The target was a bacterial four-helix bundle protein.

Target sequence: MEERYSLTDQIRRSSRSVAANLAEAYRKRRYPKAFVSKLSDAEGEAAETQVWLQFARSFGYLSQDEEQHLSSLYDQIIGKIVTMINAPEKWSL

Starting nanobody, numbered sequentially along the chain: QVQLVESGGGLVQAGGSLRLSCVVSGSIARKYFFGWYRQAPGKQRELVAAITNDDQTDYVDSVKGRFTISKDNAKKTVYLQMNSLKPEDTADYFCNLIQIRGRATEVWGQGTQVTVSS

Folding the sequences together gives this model.
Amino acid sequence: MEERYSLTDQIRRSSRSVAANLAEAYRKRRYPKAFVSKLSDAEGEAAETQVWLQFARSFGYLSQDEEQHLSSLYDQIIGKIVTMINAPEKWSL
Amino acid sequence: QVQLVESGGGLVQAGGSLRLSCVVSGSIARKYFFGWYRQAPGKQRELVAAITNDDQTDYVDSVKGRFTISKDNAKKTVYLQMNSLKPEDTADYFCNLIQIRGRATEVWGQGTQVTVSS
């Protein structure tokens, strides 16, 4: 019981942190170093979410198909974040 | 680069205890996950216990109350205390490290054998 709540809470926390860090990056877009810093934080939270999803599968709380589907969504998010990190001038003011 | 070296395995009678150690060489990121996995002959490798940089822990149901994962940051070492051992705990035990530096990277140790005799 506690472990299931802990994993669910961690997935919710890290996935919400992706959104929060992306929003903060947008607010700091005129400052390239701060923009990239918040994007890197968002990338890290997305990768962390994928690790928690992997653990949820390993502990039997998710099926392989569910874990692969959710993880692929974060792959797409990470890809977009990396694109912005590599060309911050295109996204900053 | 980062390397993991396990130790502490061996032969033990059912009901006995062992403490596995996994020493990390190289630098460790601020966000990371350690795991102990095991693989019995002819079976798939399974996660047994995990601990994060923030000391959050999780265990598979079959070892809850018997196994404890812990770490010592100063020694760059993660431990698995295994109590009340059963023959079904017989397996190769592997230390795993996942680090987050923008991306996740994964490293495995070579493993240490645990054999529990009845």

All structures and outcomes described here were computed, and none came from a binding experiment.

Changing Gly102 to Arg in CDR3 left predicted affinity about level with the reference, meaning the best design so far, here the starting nanobody. Glycine had only grazed target Glu43, Gly44 and Ala47, whereas arginine lay against Glu43 and formed a salt bridge with it. The cost of desolvating the charges may have offset this pairing. The change was not kept.

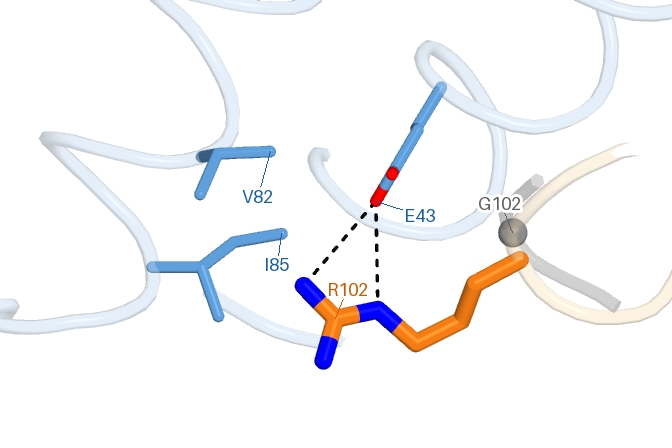
Gly102 to Arg (old side chain gray, new orange), with target Glu43, Val82 and Ile85 (blue). These views use one predicted model apiece and draw its polar contacts as dashes; the text goes by what most predictions agree on, which may be fewer bonds.

Gln56 to Ile, in CDR2, was predicted to enhance affinity, and the mutant became the reference. A hydrogen bond to target Gln10 gave way to packing against Gln10 and Trp52, suggesting that a nonpolar side chain suited the tryptophan's surroundings. Elsewhere, binder Ala50 reached target Phe59, binder Asp58 gained a hydrogen bond to target Tyr61, and binder Lys64 lost its salt bridge to target Glu3.

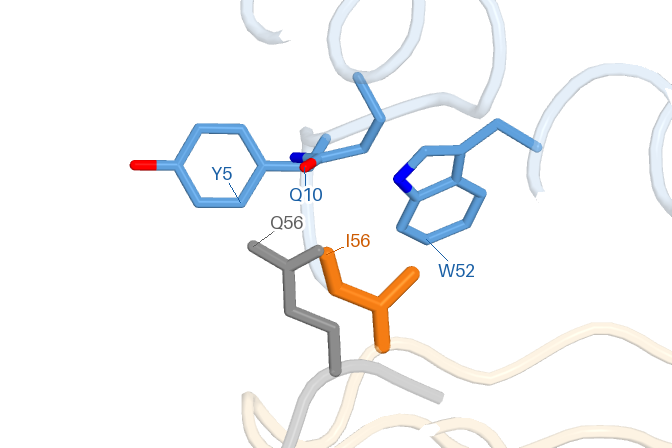
Gln56 to Ile, with target Tyr5, Gln10 and Trp52.

Thr52 to Gln, also in CDR2, likely lost to the reference on predicted binding by a wide margin. Threonine had rested against target Trp52, and the mutant could not be placed reliably on the target. The longer side chain may have lacked room beside the indole ring.

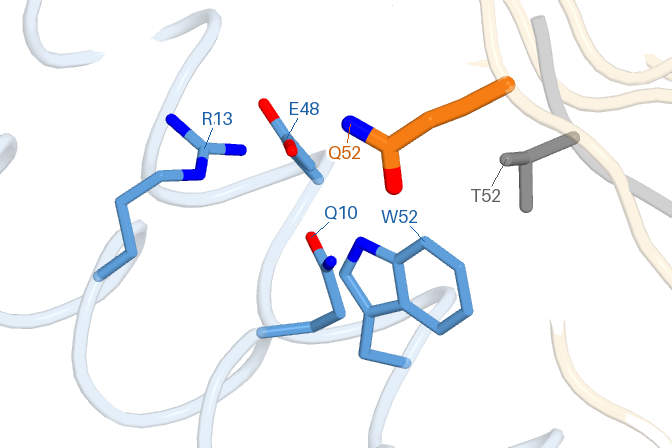
Thr52 to Gln, with target Gln10, Arg13, Glu48 and Trp52.

For Asp58 to Met in CDR2, binding was expected to be stronger, and this mutant became the reference. Aspartate had touched target Phe59 and hydrogen-bonded to Tyr61, while methionine lay against target Glu3, Trp52, Phe55 and Phe59. A flexible, nonpolar side chain plausibly suited this aromatic patch better than a carboxylate. The backbone of binder Tyr59 also gained a hydrogen bond to target Glu3, although binder Ala50 and Ile56 lost contact with target Phe59 and Trp52, respectively.

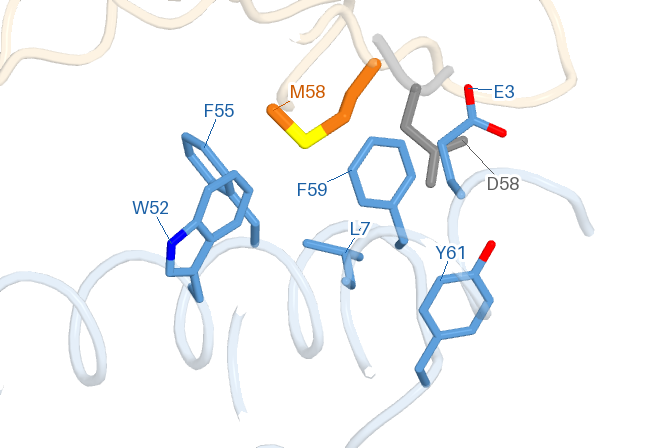
Asp58 to Met, with target Glu3, Leu7, Trp52, Phe55, Phe59 and Tyr61.

With Lys31 to Thr in CDR1, predicted affinity stayed roughly flat, and the reference was retained. Lysine had formed a salt bridge with target Glu48 but also sat near the like-charged target Arg13. Threonine merely brushed Glu48, so the lost attraction and the relieved repulsion may have cancelled.

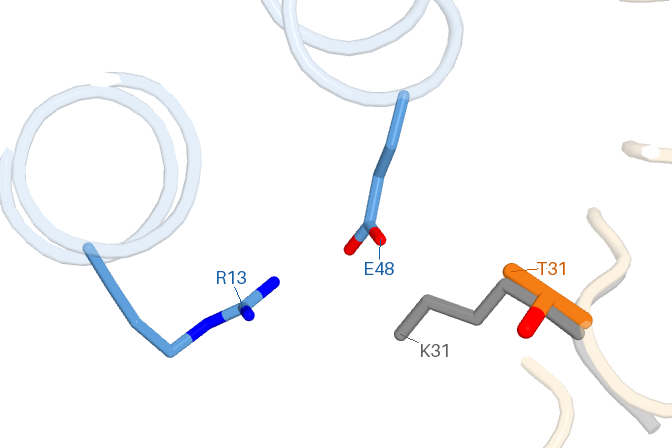
Lys31 to Thr, with target Arg13 and Glu48.

Ile56 to Leu was predicted to preserve affinity and was not adopted. Leucine kept the contact with target Gln10 and also reached Trp52. Either aliphatic isomer therefore appeared acceptable here.

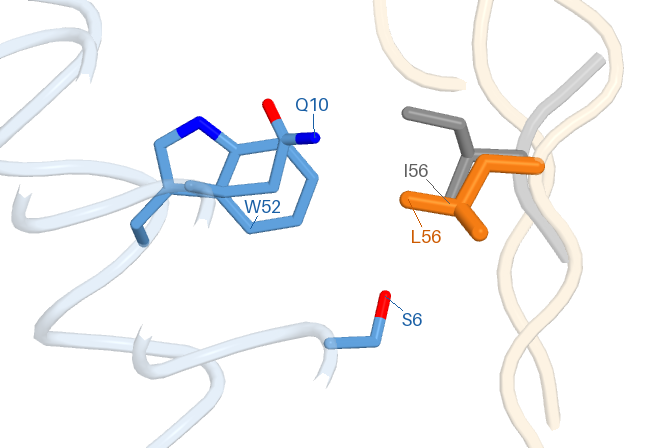
Ile56 to Leu, with target Ser6, Gln10 and Trp52.

Gly102 to Arg, now in the background carrying Ile56 and Met58, likely tied with the reference on predicted binding. Arginine again paired with target Glu43, but a main-chain hydrogen bond between the binder's glycine and target Gly44 was lost. The exchange seemed about even, and glycine stayed.

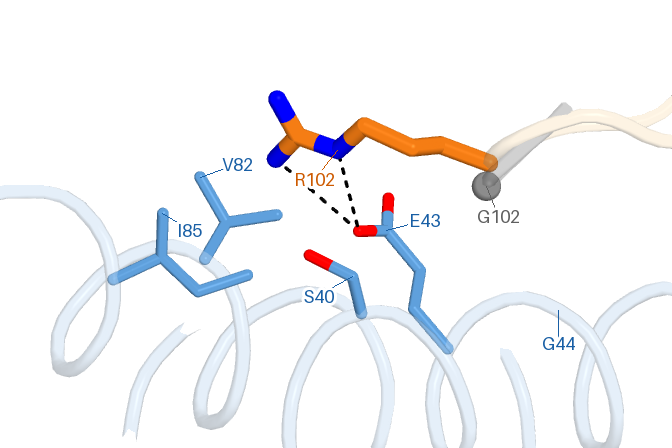
Gly102 to Arg, with target Ser40, Glu43, Gly44, Val82 and Ile85.

For Gly102 to Phe, expected binding was on par with the reference, which stood. The ring leaned on target Ser40 in place of the backbone hydrogen bond to Gly44. This position evidently had room for bulk, though a small polar partner probably offered an aromatic ring little.

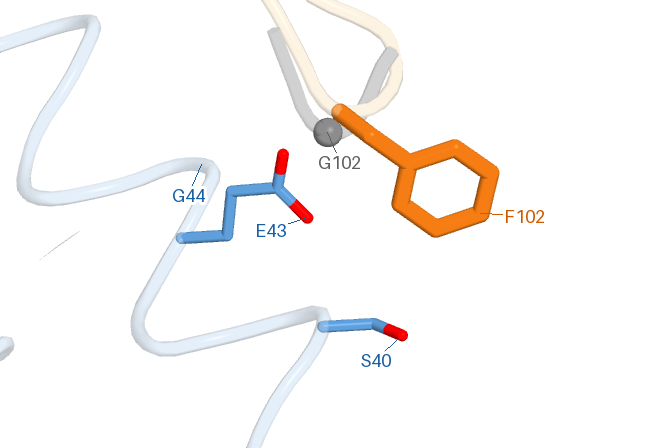
Gly102 to Phe, with target Ser40, Glu43 and Gly44.

When Ala50 to Asp, Ile56 to Val and Tyr59 to His in CDR2 were combined with Ile100 to Val in CDR3, predicted affinity fell sharply. No dependable binding mode emerged. In the reference, these residues had respectively met target Phe55, Gln10, Glu3 (through the binder's backbone), and Gly44 with Ala47. Placing a carboxylate against Phe55 was a plausible liability, but no single change could be blamed.

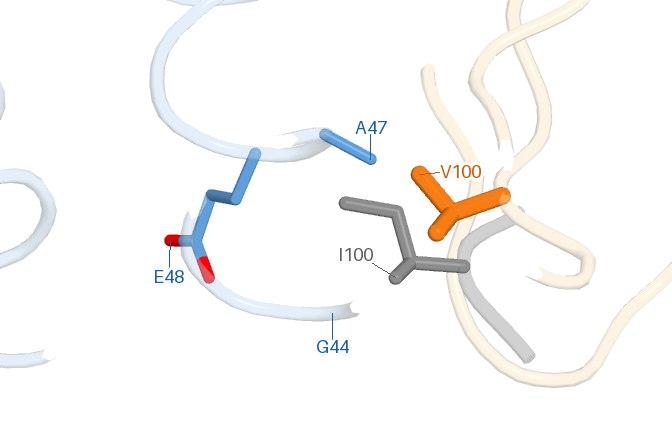
Ile100 to Val, with target Gly44, Ala47 and Glu48.

Lys31 to Ile was predicted to reduce affinity greatly. Isoleucine hardly reached target Glu48, and both the salt bridge there and the backbone hydrogen bond from binder Tyr59 to target Glu3 disappeared. Since threonine had given up the same salt bridge harmlessly, that loss did not explain the result. A wholly nonpolar side chain may have been ill suited to these charged surroundings.

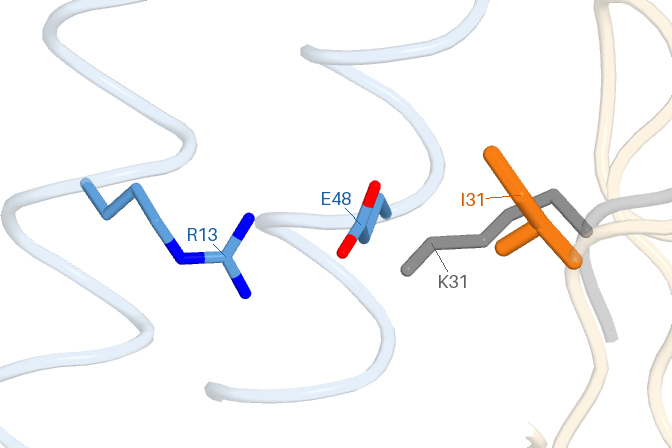
Lys31 to Ile, with target Arg13 and Glu48.

Lys31 to Arg likely matched the reference in predicted binding and was not kept. Arginine formed salt bridges with target Glu45 as well as Glu48, and binder Arg103 gained contact with target Ile78. As with threonine, altering the charge pairing here seemed to matter little.

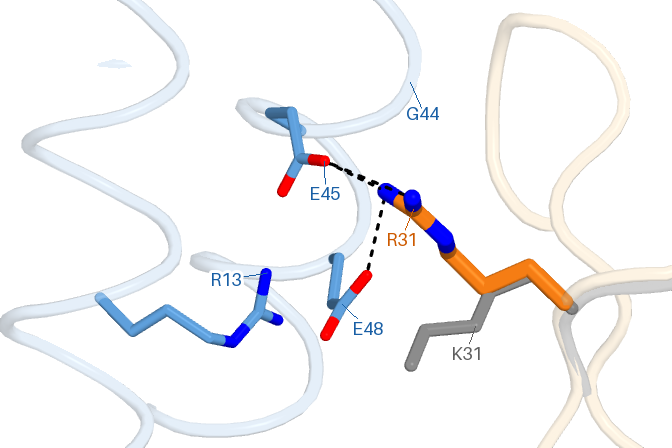
Lys31 to Arg, with target Arg13, Gly44, Glu45 and Glu48.

For the mutant combining Lys31 to Thr, Thr52 to Ser, Ile100 to Val and Gly102 to Arg, binding was expected to be stronger, and it became the reference. Thr31 touched target Glu48 without a salt bridge, and Ser52 kept the contact with target Trp52. Val100 retained target Gly44 and Ala47 and added Glu48. Arg102 traded the backbone bond to target Gly44 for a salt bridge with Glu43 and packing against Ser40, Glu43 and Ile85. Binder Ile56 regained target Trp52, while framework Leu47 lost target Ser58.

The smaller side chains may have let the loops settle more closely. However, Thr31 and Arg102 had each been neutral alone, and Ser52 and Val100 were never isolated, so the gain could be credited only to the combination.

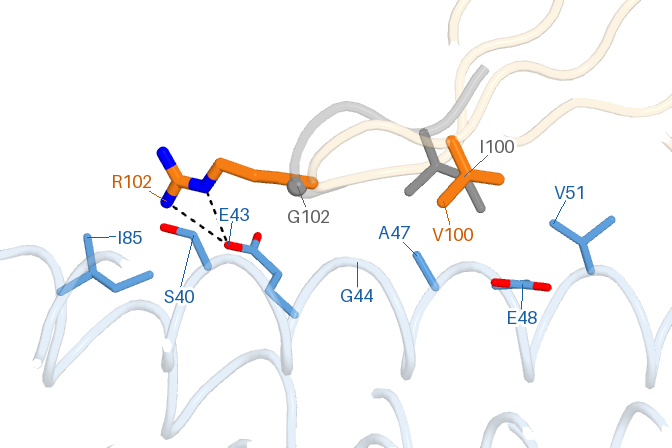
Gly102 to Arg and Ile100 to Val, with target Ser40, Glu43, Gly44, Ala47, Glu48, Val51 and Ile85.

With Thr31 to Arg, Phe33 to Tyr, Ile56 to Glu and Met58 to Glu together, predicted affinity dropped steeply, and the complex could not be modelled with confidence. In the reference, CDR1 Phe33 had covered target Val51, Trp52 and Phe55, with Ile56 and Met58 also meeting Trp52, and Thr31 touching Glu48. Arg31 had been tolerated earlier. The glutamates were likelier suspects, since they brought charge to an aromatic surface near target Glu3, but their effects were not separated from that of the tyrosine.

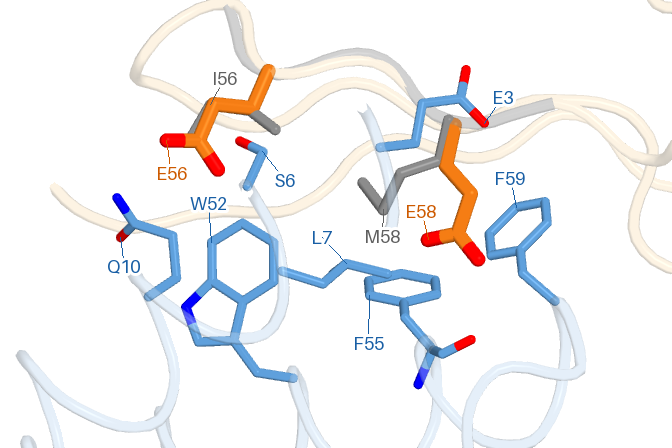
Met58 to Glu and Ile56 to Glu, overlaid on the reference pose, with target Glu3, Ser6, Leu7, Gln10, Trp52, Phe55 and Phe59.

Ala50 to Tyr, Met58 to Phe, Ile98 to Met and Arg101 to Tyr were jointly predicted to reduce affinity greatly. Tyr50 extended from target Phe55 to Trp52 and Phe59, while Phe58 left target Phe55 and reached Glu3, Ser6 and Leu7. In CDR3, Met98 kept target Val51, and Tyr101 made no persistent contact where arginine had skimmed target Gly44. Meanwhile, binder Leu47 lost target Phe55, and binder Ser52 and Ile56 lost target Trp52. The larger rings may have crowded out their neighbours, although no change was tested alone.

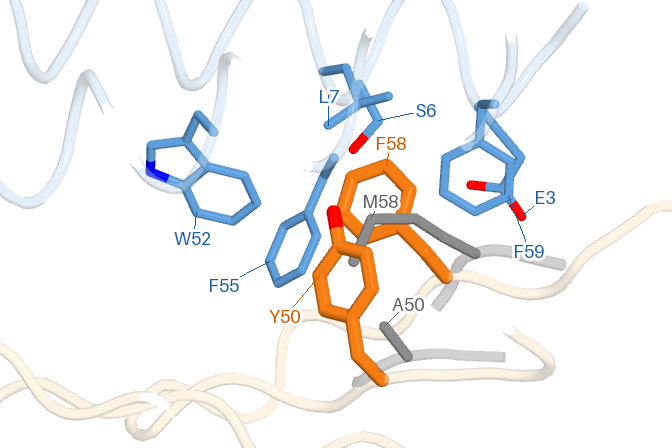
Met58 to Phe and Ala50 to Tyr, with target Glu3, Ser6, Leu7, Trp52, Phe55 and Phe59.

Ile98 to Pro likely fell far behind the reference on predicted binding, and no credible bound arrangement was found. Isoleucine had sat against target Val51. Proline, which restricts the backbone and lacks an amide hydrogen, may have both weakened that contact and distorted the base of CDR3.

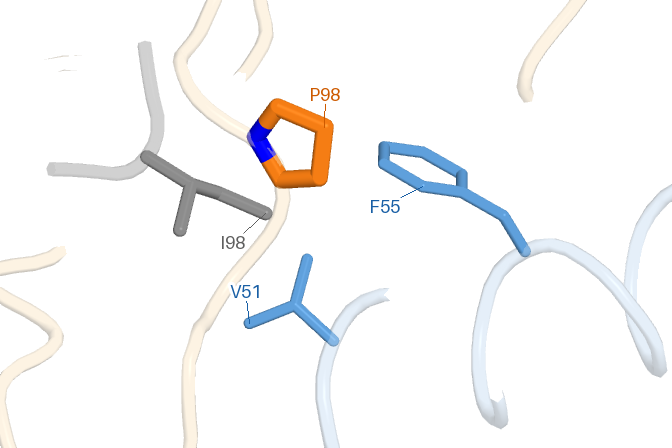
Ile98 to Pro, overlaid on the reference pose, with target Val51 and Phe55.

For Phe33 to His, binding was expected to be weaker than that of the reference. Histidine still met target Val51, Trp52 and Phe55 and added a hydrogen bond to Glu48. Binder Thr31 lost target Glu48, and binder Leu47 regained target Ser58. The new bond apparently did not repay the cost of placing a smaller, more polar ring on a hydrophobic surface.

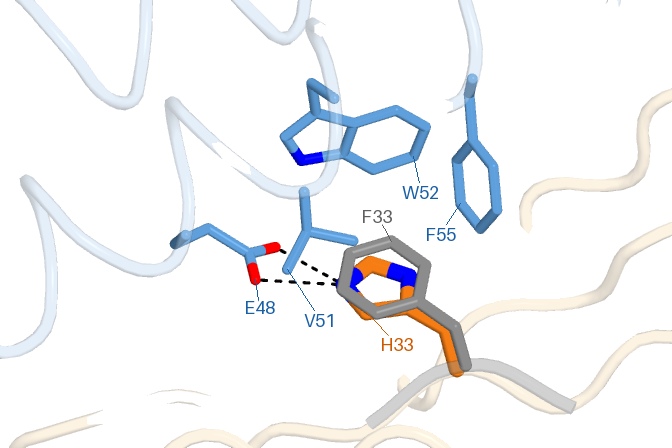
Phe33 to His, with target Glu48, Val51, Trp52 and Phe55.

The best design overall carried Thr31, Ser52, Ile56, Met58, Val100 and Arg102. It was predicted to bind far better than the starting nanobody, and its interface was modelled with confidence.

Final sequence: QVQLVESGGGLVQAGGSLRLSCVVSGSIARTYFFGWYRQAPGKQRELVAAISNDDITMYVDSVKGRFTISKDNAKKTVYLQMNSLKPEDTADYFCNLIQVRRRATEVWGQGTQVTVSS

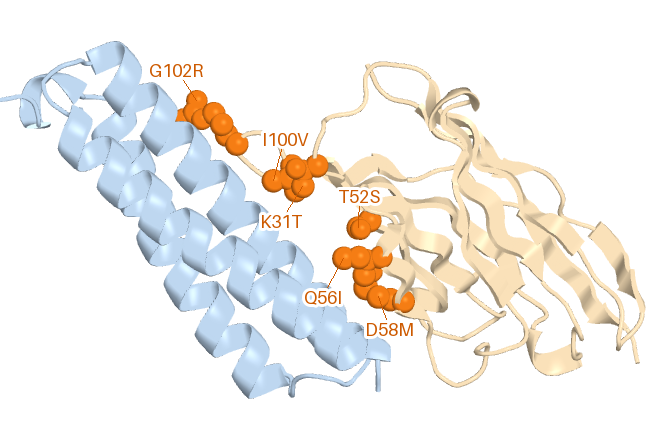
The final complex, with the target pale blue, the binder pale orange and the side chains differing from the start as orange spheres.

Overall, the predictions favored close, largely nonpolar coverage of target Val51, Trp52, Phe55 and Phe59. The binder supplied this with Phe33, Ile98, framework Leu47 and Val60, small residues at 50 and 52, isoleucine or leucine at 56, and methionine at 58. Around this core, binder Val100 lay over target Gly44 and Ala47, Arg102 and Arg103 paired with target Glu43, and Lys64 and the Tyr59 backbone engaged target Glu3. Added salt bridges alone brought no clear predicted gain, and binder position 31 accepted lysine, arginine or threonine. The predictions disfavored Ile31, His33, Gln52 and Pro98 in the binder, as well as combinations that put acidic residues or extra aromatic bulk against the target's aromatic patch.